Q: The target is a DUF3343 domain-containing protein from Ruminococcus: MMYYGVILLKKYILLNSVSSALKSKEILDKHNIKCSVERTPKNNIARSCGYSLLVLGDVDKAKDILLKNKISVLGIVNR

The starting nanobody, numbered sequentially like the target, is: QVQLQESGGGLVEAGGSLRLSCLGSGLISRIFIMGWFRQAPGKEREFVASIFLSTGITNYADSVKGRFTISRDNAKNTVYLQMSSLKPEDTAVYYCAGLINILYTVWGQGTQVTVSS

Predicted complex (target, then binder):
């Protein structure tokens, strides 16, 4: 479905702190990966902090860059 | 669509063990996190355990740490809850849950676990 292909380019990287999210934004900016720190609802199954990194584009590349920079990534979820 | 089906509940003596299973069917590639919740009569549903399917990172409620283990078998589209050292206080309906996106969770119908003394 063409419409959903565009939507699938926007995914959240879940992190364990606001400071990790802000640091992740700085790291990804240096790698020219478009992203933003967004407030997201707290989620009891994810046990996340209520802030997430919204990545536009290749979220797996973004995750790998963050892991190489020693950022704790909980996981990836669709927006 | 995604559907979740729990199994493995039953009656067990205190100190015993049970393994619950949660089988996913349908568009299961859309599930990013799976977990277990429970609800005892007259109480609110409470978190038990979860696992991020992409990273394997797990979380547990304090009341079950050291006694319960969540695990996954991606080839079988199944998540397990191994329960050990069971107590009467663990008696509840156990629900499997799957997070499809940050705002949408799919729930199973529940399986009863009853722990007798």

A: Every structure and binding outcome here is predicted rather than measured.

Q: Binder Ser50 and Thr55, in CDR2, hydrogen-bond to the target backbone at Ile45 and Leu74, respectively. Is Ser50Gly + Thr55Trp expected to enhance or reduce affinity?

A: It is expected to reduce it. No reliable pose emerges, perhaps because both bonding hydroxyls are gone.

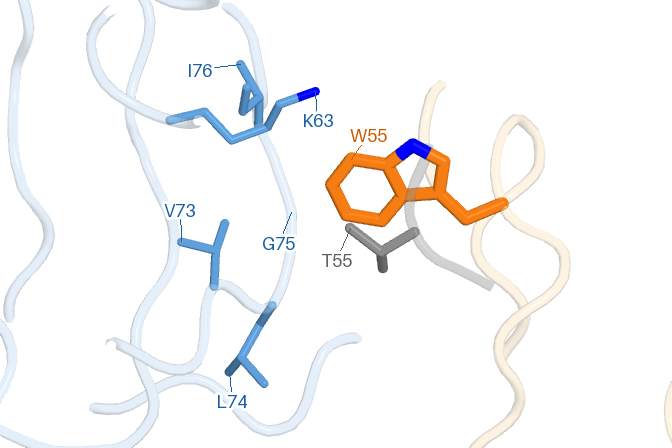
Thr55Trp near target Val73, Leu74 and Gly75, with the old side chain gray, the new orange and the target blue. These views use one predicted model apiece and draw its polar contacts as dashes; the text counts only contacts that most of the models share.

Q: Binder Phe32, in CDR1, rests on target Ile76, Val77 and Asn78. Ile57 meets target Leu74, and Ile100 grazes target Asn78. Does Phe32Leu + Ile57Ala + Ile100Ala affect binding?

A: It seems to: predicted binding weakens, and the placement is uncertain. Shrinking three hydrophobic side chains may sacrifice too much packing.

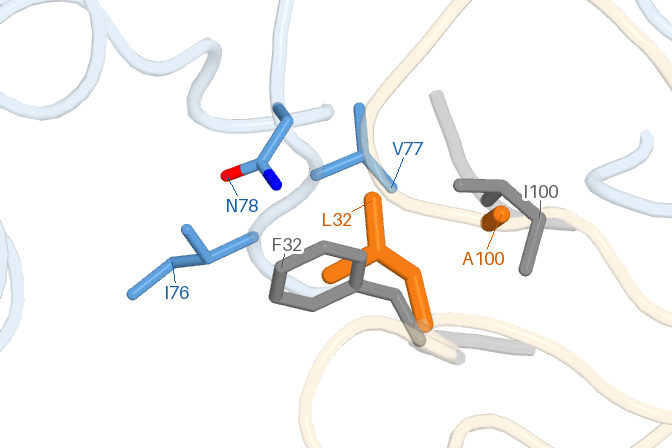
Phe32Leu and Ile100Ala, overlaid on the earlier pose, near target Ile76, Val77 and Asn78.

Q: Phe32Pro + Phe52Trp changes that same CDR1 ring and a CDR2 ring lying against target Leu14, Ala46, Leu74 and Gly75. Does this candidate bind less well than the start?

A: No, it is predicted to bind far better and becomes the current lead. Pro32 keeps only target Val77. Trp52 trades target Leu14 for Val77 and hydrogen-bonds to the target's Leu74 backbone, while binder Thr55 loses its bond there. The indole's breadth and NH plausibly help, though neither mutation is tested alone.

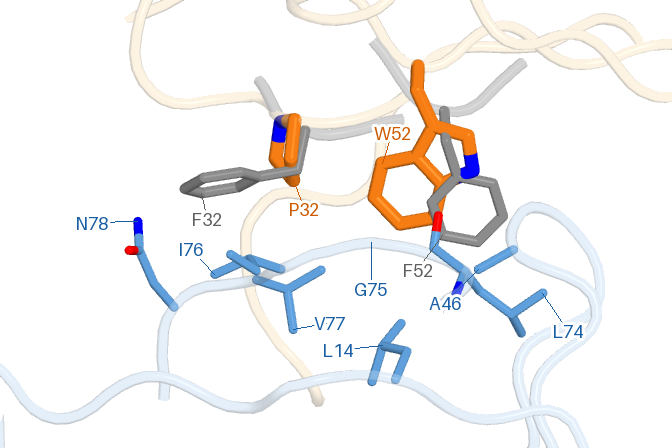
Phe52Trp and Phe32Pro near target Ala46, Leu74, Gly75 and Val77.

Q: Binder Arg30 brushes target Asn78, and Gly98, in CDR3, brushes target Ile45. In the model, does Arg30Lys + Gly98Asp tighten or loosen the complex?

A: It loosens the modelled complex greatly, leaving no dependable pose. A carboxylate beside hydrophobic target Ile45 may be costly.

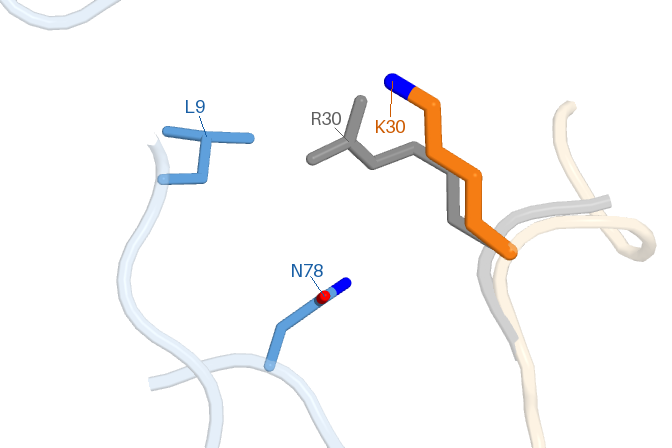
Arg30Lys, overlaid on the earlier pose, near target Leu9 and Asn78.

Q: In CDR3, Leu99 contacts target Asn43 and Ile45, Ile100 has no lasting partner, and Leu103 meets target Pro41. Should Leu99Arg + Ile100Pro + Leu103Phe raise or lower affinity?

A: It is expected to lower it. Arg99 bonds to the target's Lys42 backbone but leaves Ile45, Pro100 skims target Asn78, and Phe103 shifts to target Arg79. The lost nonpolar packing may outweigh the new bond.

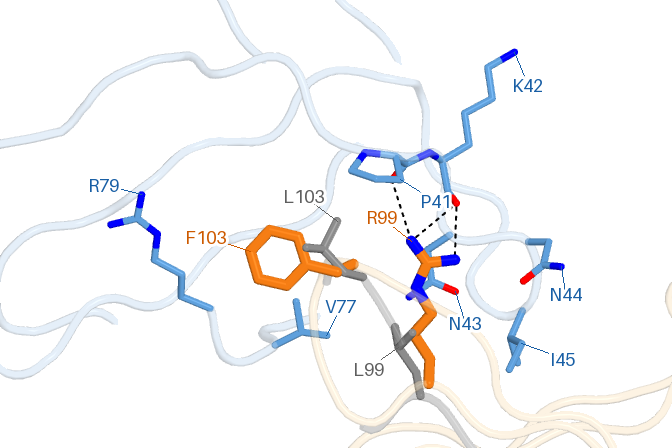
Leu99Arg and Leu103Phe near target Pro41, Lys42, Ile45 and Arg79.

Q: Binder Pro32 touches target Val77, and Leu103 touches target Pro41. Tell me whether Pro32Tyr + Leu103Tyr affects binding.

A: It seems to: predicted binding improves, making this the current lead. Tyr32 keeps target Val77 and hydrogen-bonds to both the backbone and side chain of target Asn78. Tyr103 spans target Pro41 and Arg79. Hydroxyl-bearing rings probably suit these partly polar surfaces.

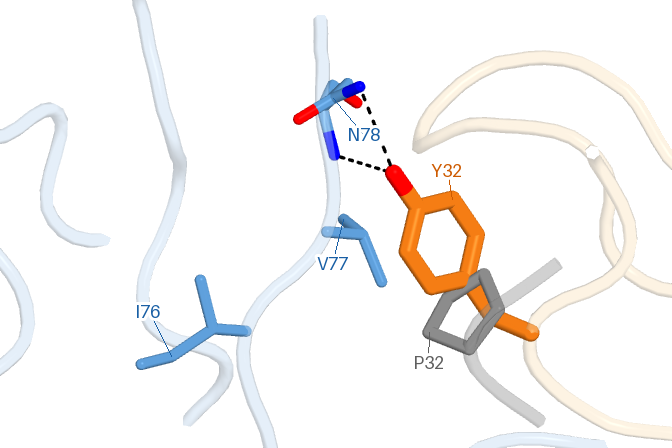
Pro32Tyr near target Ile76, Val77 and Asn78.

Q: Binder Ser50 bonds to target Ile45, while Ile102, in CDR3, nestles among target Tyr12, Leu14, Thr40, Val77 and Arg79. Does Ser50Tyr + Ile102Asp bind less well than the current lead?

A: Yes, far less well in the prediction, with no trustworthy pose. Tyrosine may crowd the target loop, and aspartate would put charge in a largely hydrophobic pocket.

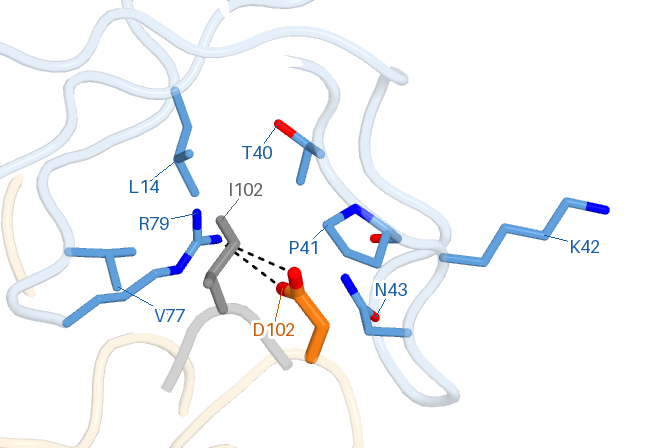
Ile102Asp near target Leu14, Thr40, Val77 and Arg79.

Q: Binder Tyr32 holds target Val77 and Asn78, and Trp52 covers target Leu14, Leu74, Gly75 and Val77. Does Tyr32Asn + Trp52Ile tighten or loosen the modelled complex?

A: It loosens it sharply, and the pose is unresolved. Losing both rings probably leaves the target's strand poorly covered.

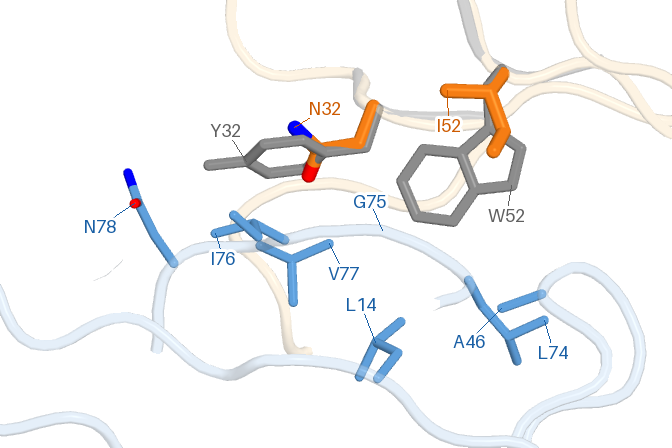
Trp52Ile and Tyr32Asn, overlaid on the earlier pose, near target Leu14, Leu74, Val77 and Asn78.

Q: Trp52Val + Gly98Tyr alters that tryptophan and the glycine beside target Ile45. Is it expected to enhance or reduce affinity?

A: A large reduction is expected, without a credible pose. Valine likely underfills the tryptophan's site, while tyrosine may not fit in place of glycine.

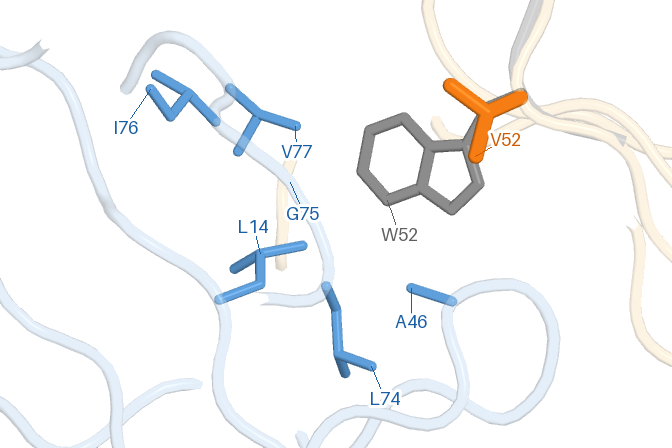
Trp52Val, overlaid on the earlier pose, near target Leu14, Leu74, Gly75 and Val77.

Q: Does Tyr32His + Ile102Thr affect binding, changing the partner of target Asn78 and the residue between target Tyr12 and Val77?

A: It seems to: predicted binding weakens greatly, with no settled placement. Histidine may lack tyrosine's reach, and threonine offers the pocket less nonpolar surface.

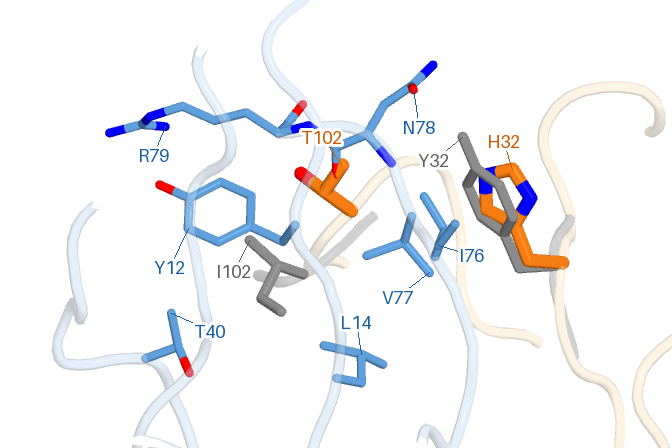
Ile102Thr and Tyr32His, overlaid on the earlier pose, near target Tyr12, Leu14, Val77 and Asn78.

Q: Binder Ile33, in CDR1, sits against target Ile45 and Ala46, with Gly98 nearby. Does Ile33Met + Gly98Leu bind less well than the current lead?

A: Yes, it is predicted to bind much less well, and its pose is unreliable. Both replacements are hydrophobic, so shape or crowding seems the likelier cause.

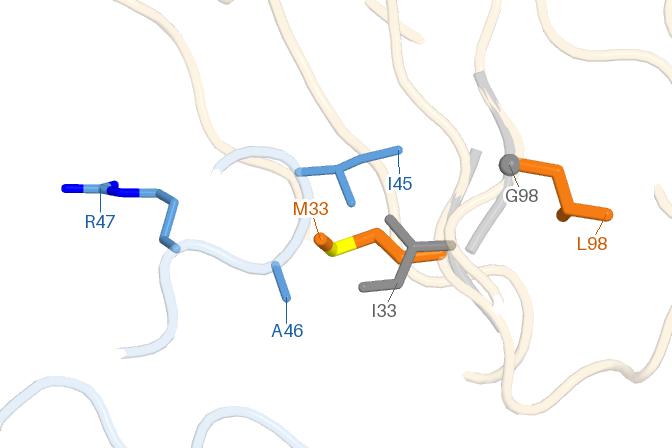
Ile33Met and Gly98Leu, overlaid on the earlier pose, near target Ile45, Ala46 and Arg47.

Q: Binder Gly98 skims target Ile45, and Tyr103 lies across target Pro41 and Arg79. Does Gly98Ala + Tyr103Asn tighten or loosen the modelled complex?

A: It loosens it. Ala98 finds no consistent contact, and Asn103 only grazes target Pro41 and Lys42. The missing ring surface may explain this.

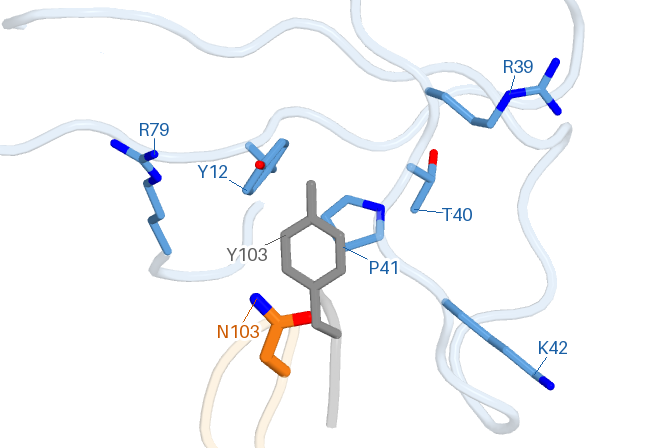
Tyr103Asn near target Pro41, Lys42 and Arg79.

Q: Binder Ser50 and Leu99 both touch target Ile45. Should Ser50Glu + Leu99Ile raise or lower affinity?

A: It is expected to lower it greatly, and no convincing pose appears. Glutamate may be too large and charged here, though isoleucine's different branching could also matter.

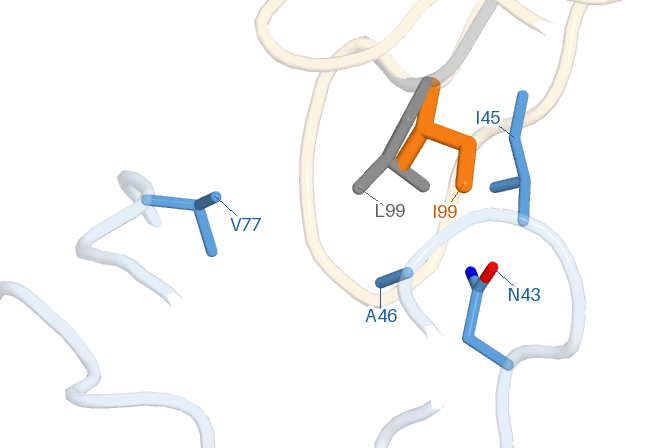
Leu99Ile, overlaid on the earlier pose, near target Asn43, Ile45 and Ala46.

Q: Binder Ile33 meets target Ile45 and Ala46, Asn101 meets target Arg79, and Ile102 occupies the pocket by target Tyr12. Tell me whether Ile33Val + Asn101Ser + Ile102Phe affects binding.

A: It seems to: predicted binding improves, and this becomes the current lead. Val33 keeps both contacts, and Ser101 bonds to the target's Arg79 backbone. Phe102 gives up target Arg79 but adds Pro41 and Ser52, with backbone bonds to target Asn44 and Asn78. A fuller pocket is a plausible reason, though the three mutations cannot be separated.

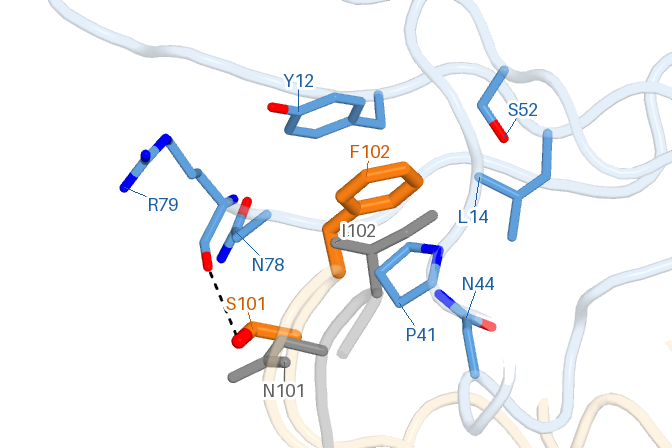
Ile102Phe and Asn101Ser near target Tyr12, Pro41, Ser52 and Arg79.

Q: Binder Tyr32 bonds to target Asn78, and Val33 rests on target Ile45 and Ala46. Does Tyr32Ser + Val33Leu bind less well than the current lead?

A: Yes, far less well by prediction, with the placement in doubt. Serine probably cannot reach as tyrosine does, and position 33 may prefer beta-branching.

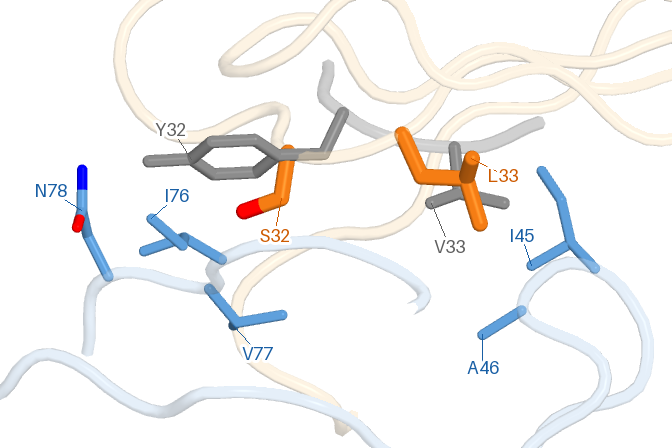
Tyr32Ser and Val33Leu near target Ile45, Ala46, Val77 and Asn78.

Q: Tyr32Asp + Phe102Pro changes that tyrosine and the pocket residue bonded to target Asn44 and Asn78. Does it tighten or loosen the modelled complex?

A: It loosens it greatly. Asp32 keeps only target Val77, and Pro102 loses target Pro41, Ser52 and both backbone bonds. Proline lacks a backbone NH and may distort CDR3, whose neighboring residues also release target Arg79.

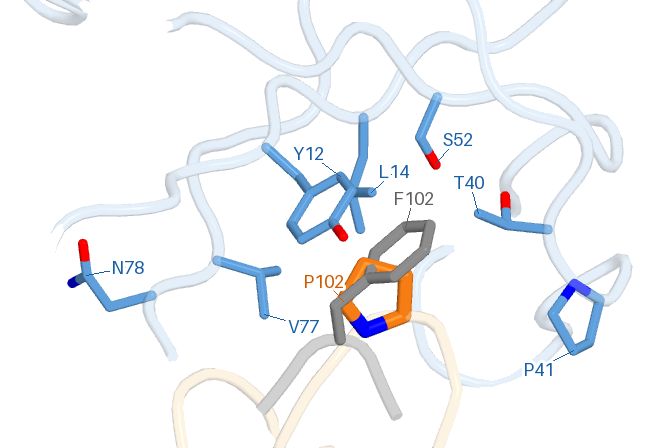
Phe102Pro near target Tyr12, Pro41, Ser52 and Asn78.

Q: Binder Asn59, in CDR2, grazes target Leu74, and Thr105, in CDR3, bonds to the target's Asn43 backbone. Is Asn59Arg + Thr105Gln expected to enhance or reduce affinity?

A: It is expected to enhance it, and this is now the current lead. Arg59 reaches target Ser48. Gln105 bonds to the target backbone at Asn43 and Ile45 and lies against target Asn44 and Ile45. The longer side chains probably engage this loop more fully.

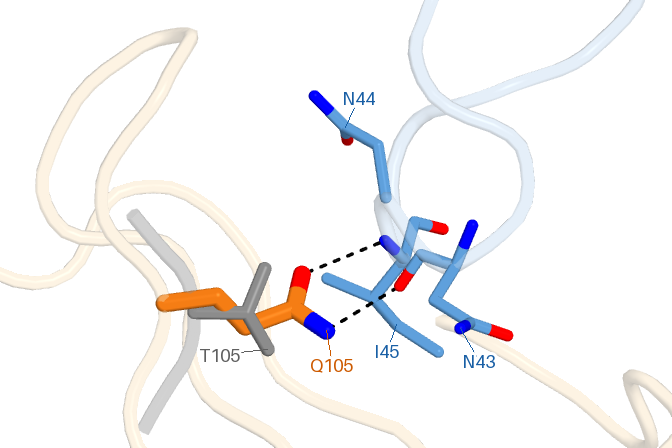
Thr105Gln near target Asn43, Asn44 and Ile45.

Q: Binder Phe102 fills the pocket, and Tyr103 now hydrogen-bonds to target Tyr12 and Glu38. Does Phe102His + Tyr103Phe affect binding?

A: It seems to: predicted binding weakens greatly. His102 gains a bond to target Ser52 and contact with Arg79 but loses Thr40. Phe103 keeps its packing but neither hydrogen bond. The pocket may prefer a nonpolar ring, and the rim a hydroxyl.

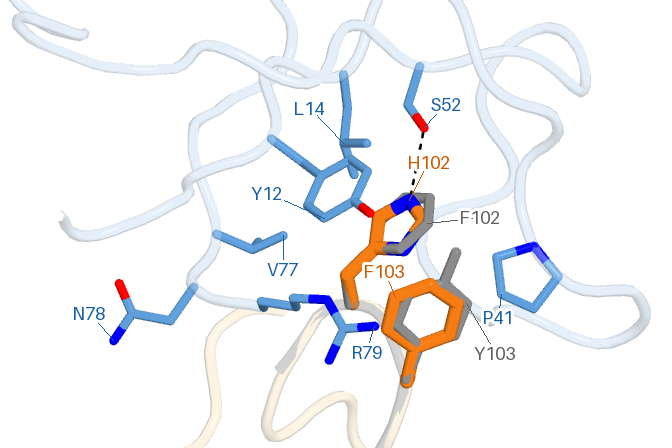
Phe102His and Tyr103Phe near target Tyr12, Pro41, Ser52 and Arg79.

Q: Binder Ser101 touches target Asn78 and bonds to the target's Arg79 backbone, while Gln105 holds the backbone at target Asn43 and Ile45. Does Ser101Asn + Gln105Glu bind less well than the current lead?

A: Yes, it is predicted to bind far less well. Asn101 has no stable contact, and Glu105 bonds to target Asn43 but loses both backbone bonds. Glutamate cannot donate to backbone carbonyls, a likely contributor.

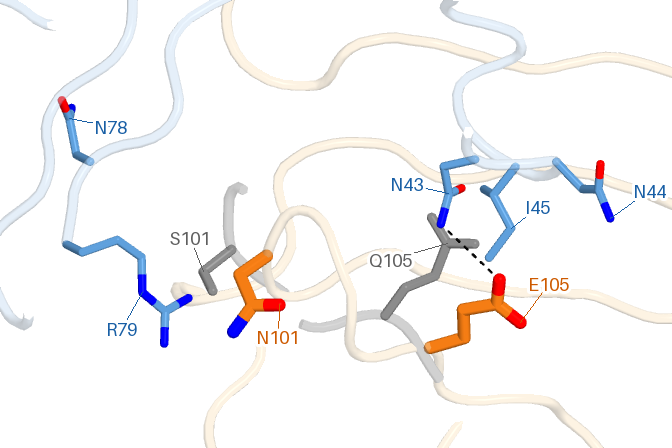
Gln105Glu and Ser101Asn near target Asn43, Ile45, Asn78 and Arg79.

Q: Which design comes out best overall?

A: The one carrying Phe32Tyr + Ile33Val + Phe52Trp + Asn59Arg + Asn101Ser + Ile102Phe + Leu103Tyr + Thr105Gln. It is predicted, with a confident interface, to bind far better than the start: QVQLQESGGGLVEAGGSLRLSCLGSGLISRIYVMGWFRQAPGKEREFVASIWLSTGITRYADSVKGRFTISRDNAKNTVYLQMSSLKPEDTAVYYCAGLISFYYQVWGQGTQVTVSS

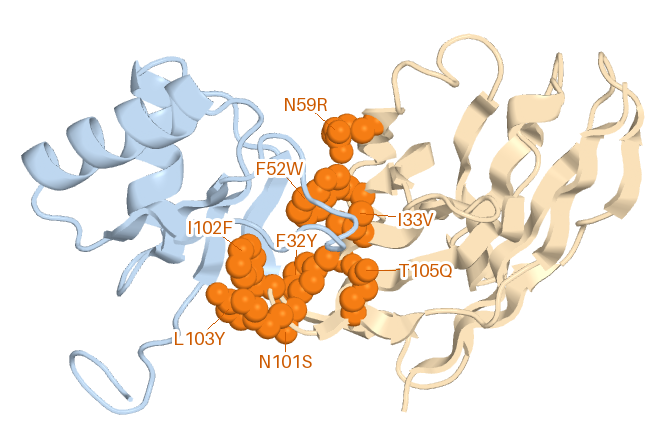
The final complex, with the target pale blue, the binder pale orange and the changed side chains as orange spheres.

Q: What does this target want from a binder?

A: The predictions favor aromatic anchors at four binder positions: Trp52 over target Leu74 to Val77, Phe102 in the pocket by target Tyr12, Tyr32 bonding to target Asn78, and Tyr103 bonding to target Tyr12 and Glu38. Around target Ile45, they favor compact Val33, Ser50 and Gly98, with hydrophobic Leu99 nearby. Binder Ser101 and Gln105 supply neutral hydrogen bonds to the target backbone, and Arg59 reaches target Ser48.

They disfavor small aliphatic residues at binder position 52, polar residues or proline at 102, short polar residues at 32 or 103, and bulk or negative charge at 50 and 98. Because every candidate combines mutations, each single-position preference remains an inference.